# A helical minibinder against an IrrE N-terminal-like protein

The starting design is a 63-residue helical minibinder, modelled against an IrrE N-terminal-like domain-containing protein from Nocardioidaceae.

Target: MKNTYSPWDELASLPHIDLVWERLSDRKGEYRHWEQRIALDPRMRRHQARSVLCHELRHVAACDVVTHCGRTNLLQERRADRDAARLLVDVHDLGEVVAAHGEHHPTLARDLGVSLHIVRTRLANLHPSELHYLRGRQGAIGA

Starting binder: MTVEELLAIVKNSKDKEEIIEAFLEGFDMFHEDEKNESVEKAAKEMKQTLAREKPNIMEEIDY

Here is the predicted structure of the unmutated complex.
Amino acid sequence: MKNTYSPWDELASLPHIDLVWERLSDRKGEYRHWEQRIALDPRMRRHQARSVLCHELRHVAACDVVTHCGRTNLLQERRADRDAARLLVDVHDLGEVVAAHGEHHPTLARDLGVSLHIVRTRLANLHPSELHYLRGRQGAIGA
Amino acid sequence: MTVEELLAIVKNSKDKEEIIEAFLEGFDMFHEDEKNESVEKAAKEMKQTLAREKPNIMEEIDY
């Protein structure tokens, strides 16, 4: 695996961000901008915890605030998902695990150390150059 | 071992493998009895300790 990113390392670099472990009713994580706080559900397994933390850190990086506009909030969430998926899943690692195990998304999620949602988000948000790379690698493997 | 003894290992041990084993046992105890307030509190504190003080170990453990 070429990706060396860890959301735990990123969080450690942000000592002003308060981390709390709370059971959450309708979500697994939450960034509370005005408290400078991330809440994470303590019941999450490793891959989900990594994925949810990275997502919340994208809100920290963007200074996202919950607004009265549902569309703005939705766009903030979509950007956080997209950016987290790109940080957590390097396209070269994605190419390697697809070559080794095929396109079964749950298997990819396990091998990449991320949630199923992050795998699906990564595949839906490939840059044109990444798509070109993956197609070339799959063709070479197929040959 | 009690969950408090496991927490003390996570906080005080200098042996990475000992920390990992104590954390995994504490996490397993939490999942076996999620309504036990003292087990939940200790499990949260283990996670907090690793996340803030030993993020490399937090990243490595397969819980």

Every structure here is computed, and every judgment of binding is drawn from those structures, with nothing measured.

Binder helix 2 and the following loop lie against target R23, P42, R43 and R45. Helix 3 crosses the strand bearing target L19 and W21, with Q48 and R52 hydrogen-bonding to the target's backbone. Helix 4 covers target W8, and the tail runs beside target R45 and R46.

Residues belong to the binder unless marked as the target's. Each mutant is built on and compared with the template, the best design so far.

## The rim and helix 4

Predicted affinity for H31M with N56K falls far below the template's. H31 only grazes target R43 and R45, and N56 grazes target D9. The mutant has no reliable docked model, and such light contacts do not explain the loss.

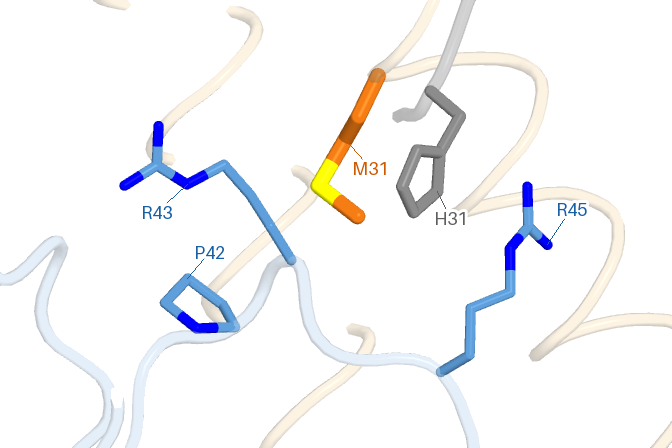
H31M overlaid on the template's pose near target P42, R43 and R45, with the old side chain gray, the new one orange and target residues blue. The close-ups each come from a single predicted structure, whose polar contacts are dashed; the description keeps to bonds found in a majority of the models.

Scoring M58F with E59D suggests much poorer predicted binding. M58 rests against target W8 and W21, while E59 hydrogen-bonds to target S6 and forms salt bridges with target R46 and R50. No dependable pose emerges. A rigid ring may not fit where flexible methionine does, although the acid is also shortened.

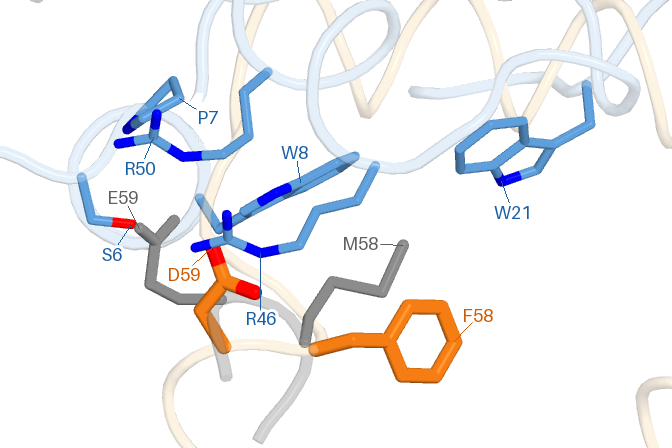
M58F and E59D overlaid on the template's pose, with target S6, W8, W21, R46 and R50.

K44P with P55A is expected to bind far worse. K44 lies on target W21 and P42 and hydrogen-bonds to the backbone of that tryptophan; P55 sits against target W8 and A12. The mutant cannot be placed with confidence. Proline could disrupt helix 3, and alanine offers less surface, so either may contribute.

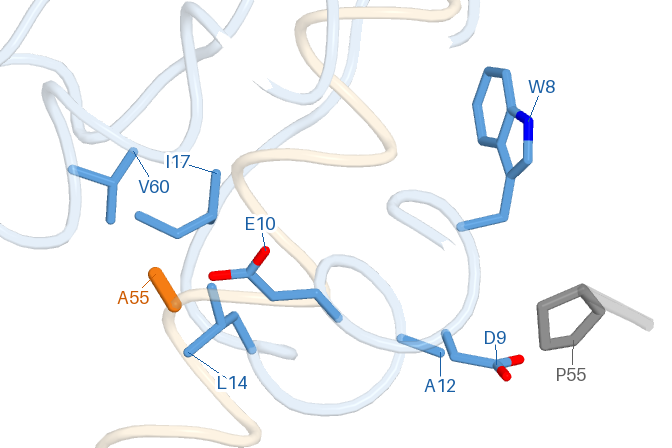
P55A overlaid on the template's pose near target W8, D9 and A12.

## The loop and the tail

For E34L with I61Y, the prediction is a steep decline. E34 touches target R43 and hydrogen-bonds through its backbone to target R23, as I61 does to target R46. Backbone bonds need no particular side chain, so these contacts leave the mutant's uncertain docking unexplained.

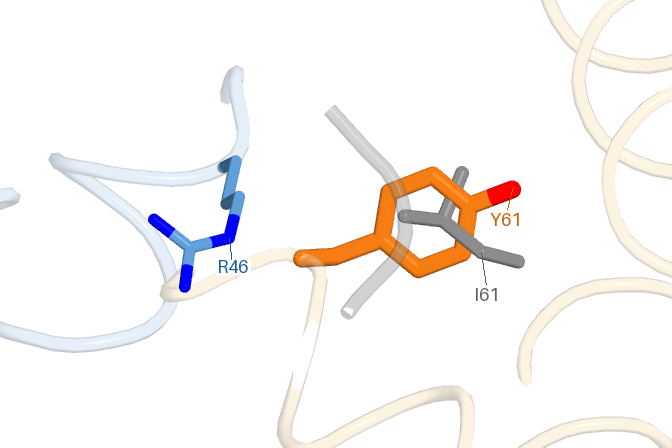
I61Y overlaid on the template's pose beside target R46.

Modelling H31M with E34Q suggests better binding. M31 settles against target R43, which histidine only brushed, and Q34 keeps the glutamate's contacts. Methionine may suit the hydrocarbon stretch of the arginine, though the pair shares the credit. Its success here also points to N56K as the likelier problem in the first mutant. Both replacements enter the template.

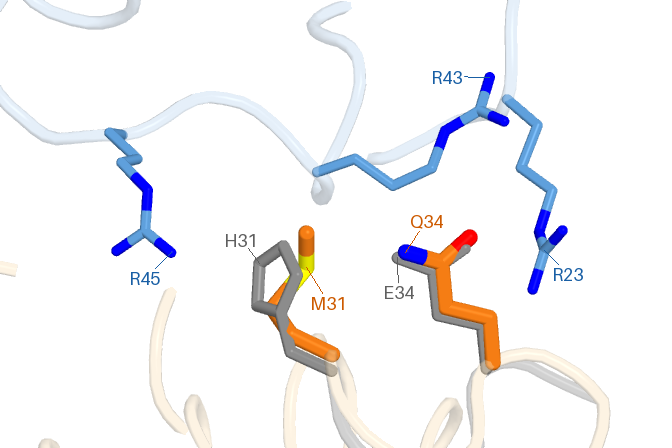
H31M and E34Q with target R23, R43 and R45.

I61K with Y63M is predicted to bind much worse, and yields no credible pose. In the template, I61 and Y63 both make backbone hydrogen bonds with target R46, and Y63 lies against target R45 and R46. Adding positive charge and removing a ring may each be costly beside these arginines.

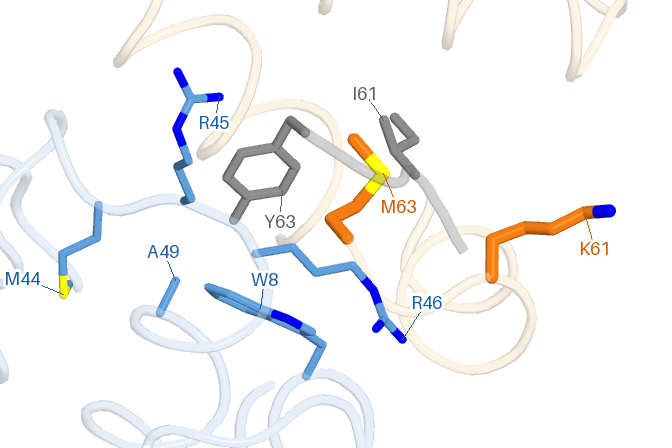
I61K and Y63M overlaid on the template's pose near target M44, R45 and R46.

## Around the target's arginines

Predicted affinity drops sharply with E40Q and E59L. E40 pairs with target R23, and E59 with target R46 and R50. Neutral side chains cannot form those salt bridges, a plausible reason why the mutant finds no trustworthy placement.

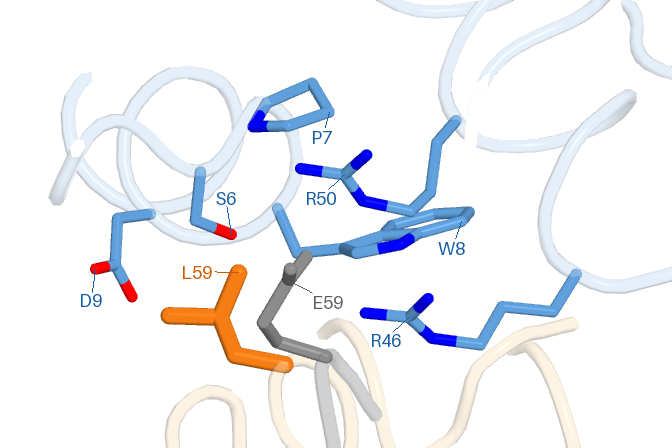
E59L overlaid on the template's pose near target S6, W8, R46 and R50.

Scoring F30M with I61S suggests far weaker predicted binding. F30 presents a flat ring to target P42 and R43, and I61 holds its backbone against target R46. The docking becomes uncertain, perhaps because the ring is gone or because a small polar residue loosens the tail.

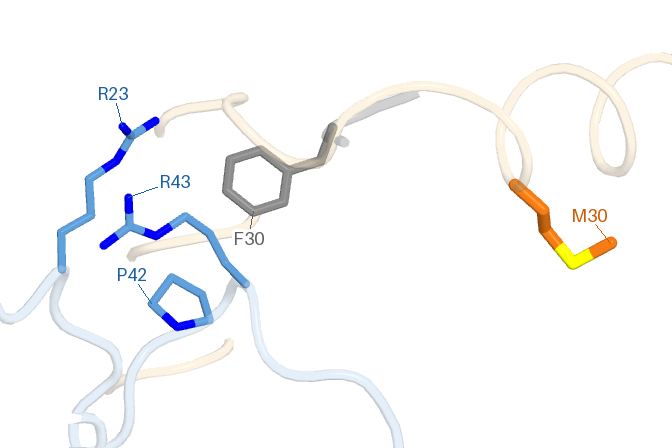
F30M overlaid on the template's pose with target R23, P42 and R43.

Q34E with Y63F is predicted to bind worse. E34 retains the contacts with target R23 and R43, and F63 retains the packing on target R45 and R46 and the backbone bond. The tyrosine hydroxyl is gone, but the contacts do not account for the decline.

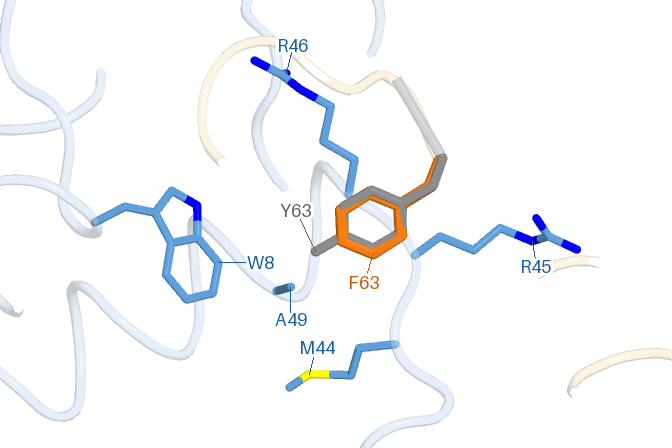
Y63F beside target M44, R45 and R46.

For Q34E with E59D, predicted affinity stays about level, and the template is kept. E34 trades the backbone bond to target R23 for a salt bridge with target R43. D59 reproduces the glutamate's contacts, salt bridges included, so a shorter acid appears adequate. By inference, M58F and Y63F become the stronger suspects in their respective mutants.

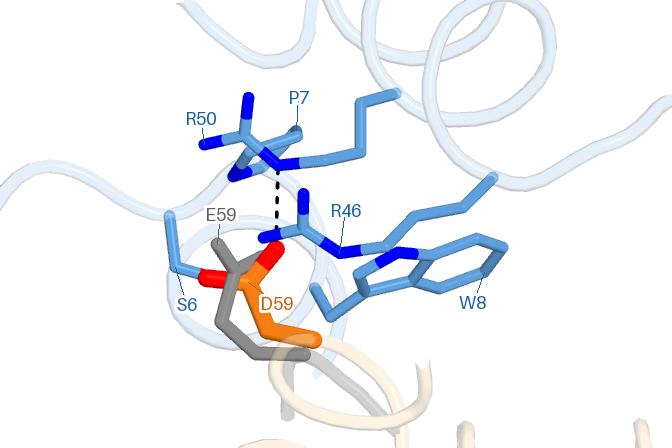
E59D with target S6, W8, R46 and R50.

## Across target W21 and P42

Modelling K47L with E53Q suggests better binding. Like the lysine, L47 rests on target W21 and P42, but an uncharged, greasy side chain plausibly suits these rings better. Position 53 makes no lasting contact before or after, though an indirect contribution remains possible. Elsewhere, R52 gains packing on target L11 and L19, and K44 loses its hydrogen bond. Both replacements are carried forward.

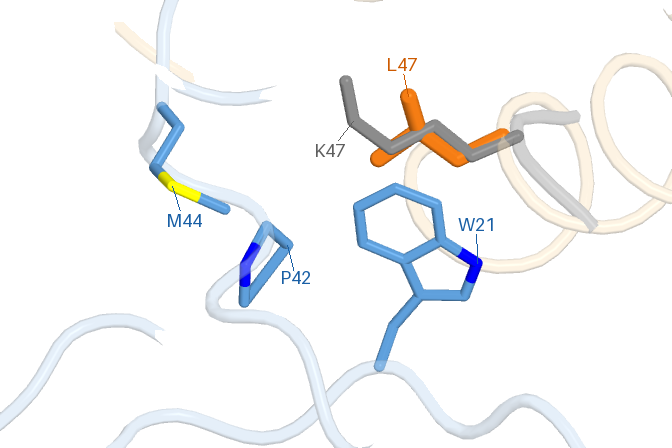
K47L with target W21, P42 and M44.

F30I with I61Y is expected to bind far worse. I30 loses the ring's hold on target P42 and R43, whereas Y61 keeps the backbone bond to target R46. Q34 also slips off target R43, K44 off target P42, and R52 off target L19. The pattern implicates position 30, without clearing I61Y.

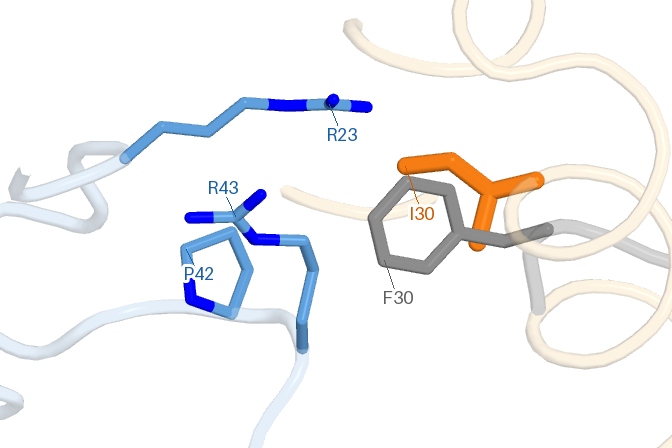
F30I near target R23, P42 and R43.

## The W8 patch and the flanking loops

The prediction for A51Q with E59Y is a large decline, with no reliable pose. A51 sits against target W8, where glutamine may lack room. Tyrosine at 59 adds bulk and removes the charge that pairs with target R46 and R50.

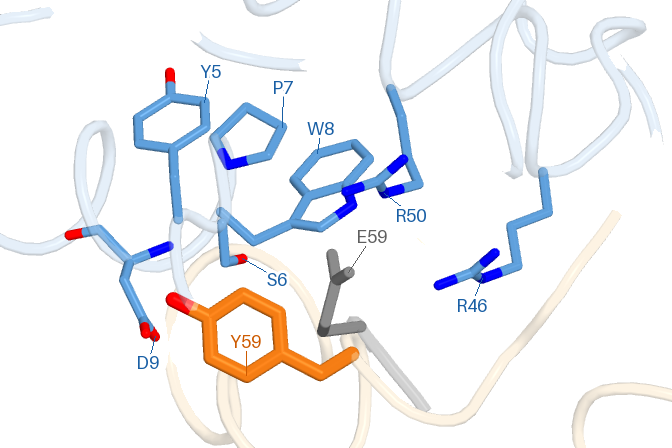
E59Y overlaid on the template's pose near target S6, W8, R46 and R50.

Scoring I20K with Q34P suggests essentially unchanged predicted binding, so neither is adopted. Position 20 has no sustained target contact with either residue. P34 keeps the backbone bond to target R23 but leaves target R43, while K44 regains its bond to target W21. The side-chain contact at 34 seems dispensable.

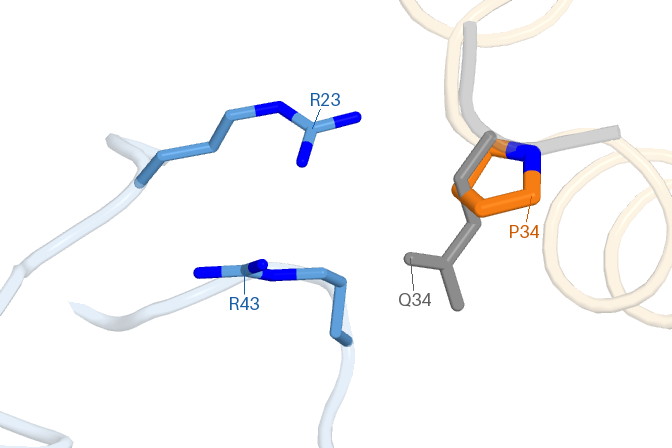
Q34P with target R23 and R43.

E59I with D62E is predicted to bind much worse, and its placement is uncertain. D62 only skims target R46, and glutamate preserves its charge. Isoleucine cannot supply the salt bridges or side-chain hydrogen bond of E59, making it the more probable cause.

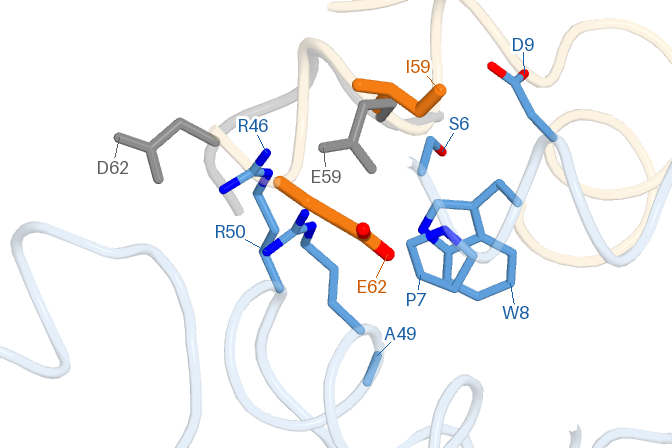
E59I and D62E overlaid on the template's pose near target S6, R46 and R50.

Predicted affinity falls heavily with K44F and P55L. K44 lies along target W21 and P42, and P55 against target W8 and A12. Both replacements are bulkier, and no convincing pose results. Shape may matter more here than added hydrophobicity.

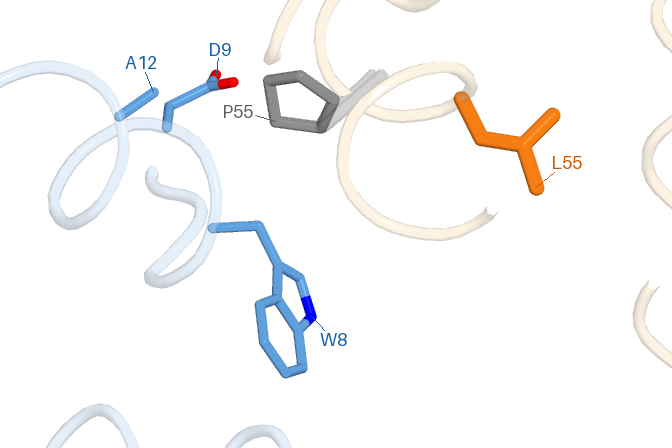
P55L overlaid on the template's pose with target W8, D9 and A12.

Modelling A51V with Y63D suggests far poorer binding, again without dependable docking. Valine may crowd target W8, which alanine fits against, and is less suited to a helix. Aspartate complements the charge of target R45 and R46 but lacks the broad face that tyrosine lays on them.

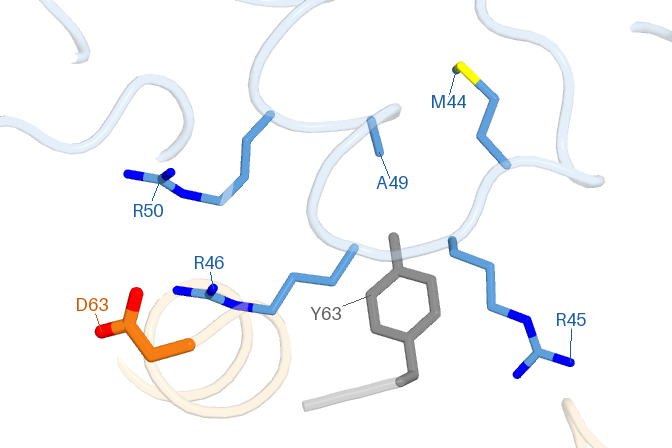
Y63D overlaid on the template's pose near target R45, R46 and R50.

## What the target asks of a binder

The best design carries H31M, E34Q, K47L and E53Q. It has a confidently modelled interface and is predicted to bind far better than the start.

Final binder: MTVEELLAIVKNSKDKEEIIEAFLEGFDMFMEDQKNESVEKAAKEMLQTLARQKPNIMEEIDY

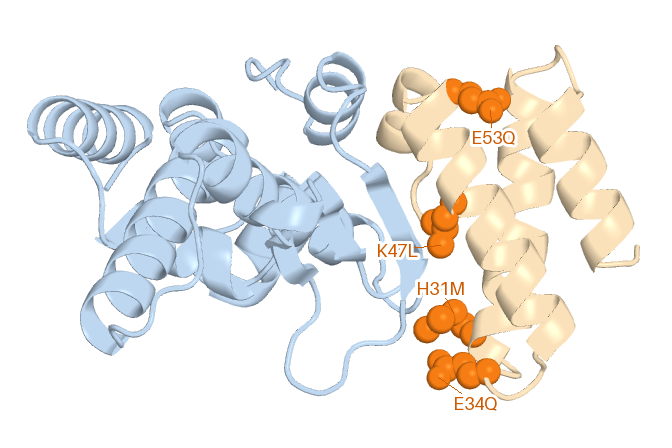
The final complex, with the target pale blue, the binder pale orange and side chains that differ from the start as orange spheres.

Since all replacements came in pairs, preferences at single positions remain inferences. The predictions favor a closely fitted nonpolar centre: small A51, compact P55 and flexible M58 against target W8, with L47 beside K44 on target W21 and P42. Q48 and R52, never varied, supply hydrogen bonds to the target's backbone.

Around the arginines, the predictions favor an acid at 59, glutamate or aspartate, for target R46 and R50, and keeping E40 opposite target R23. They also favor F30 and M31 against target R43, and I61 and Y63 in the tail along target R46. Position 34 accepts glutamine, glutamate or proline.

The changes to avoid, on these predictions, are neutralizing position 59, enlarging the residues against target W8, losing the rings at 30 or 63, putting proline in helix 3, and placing lysine at 56 or 61.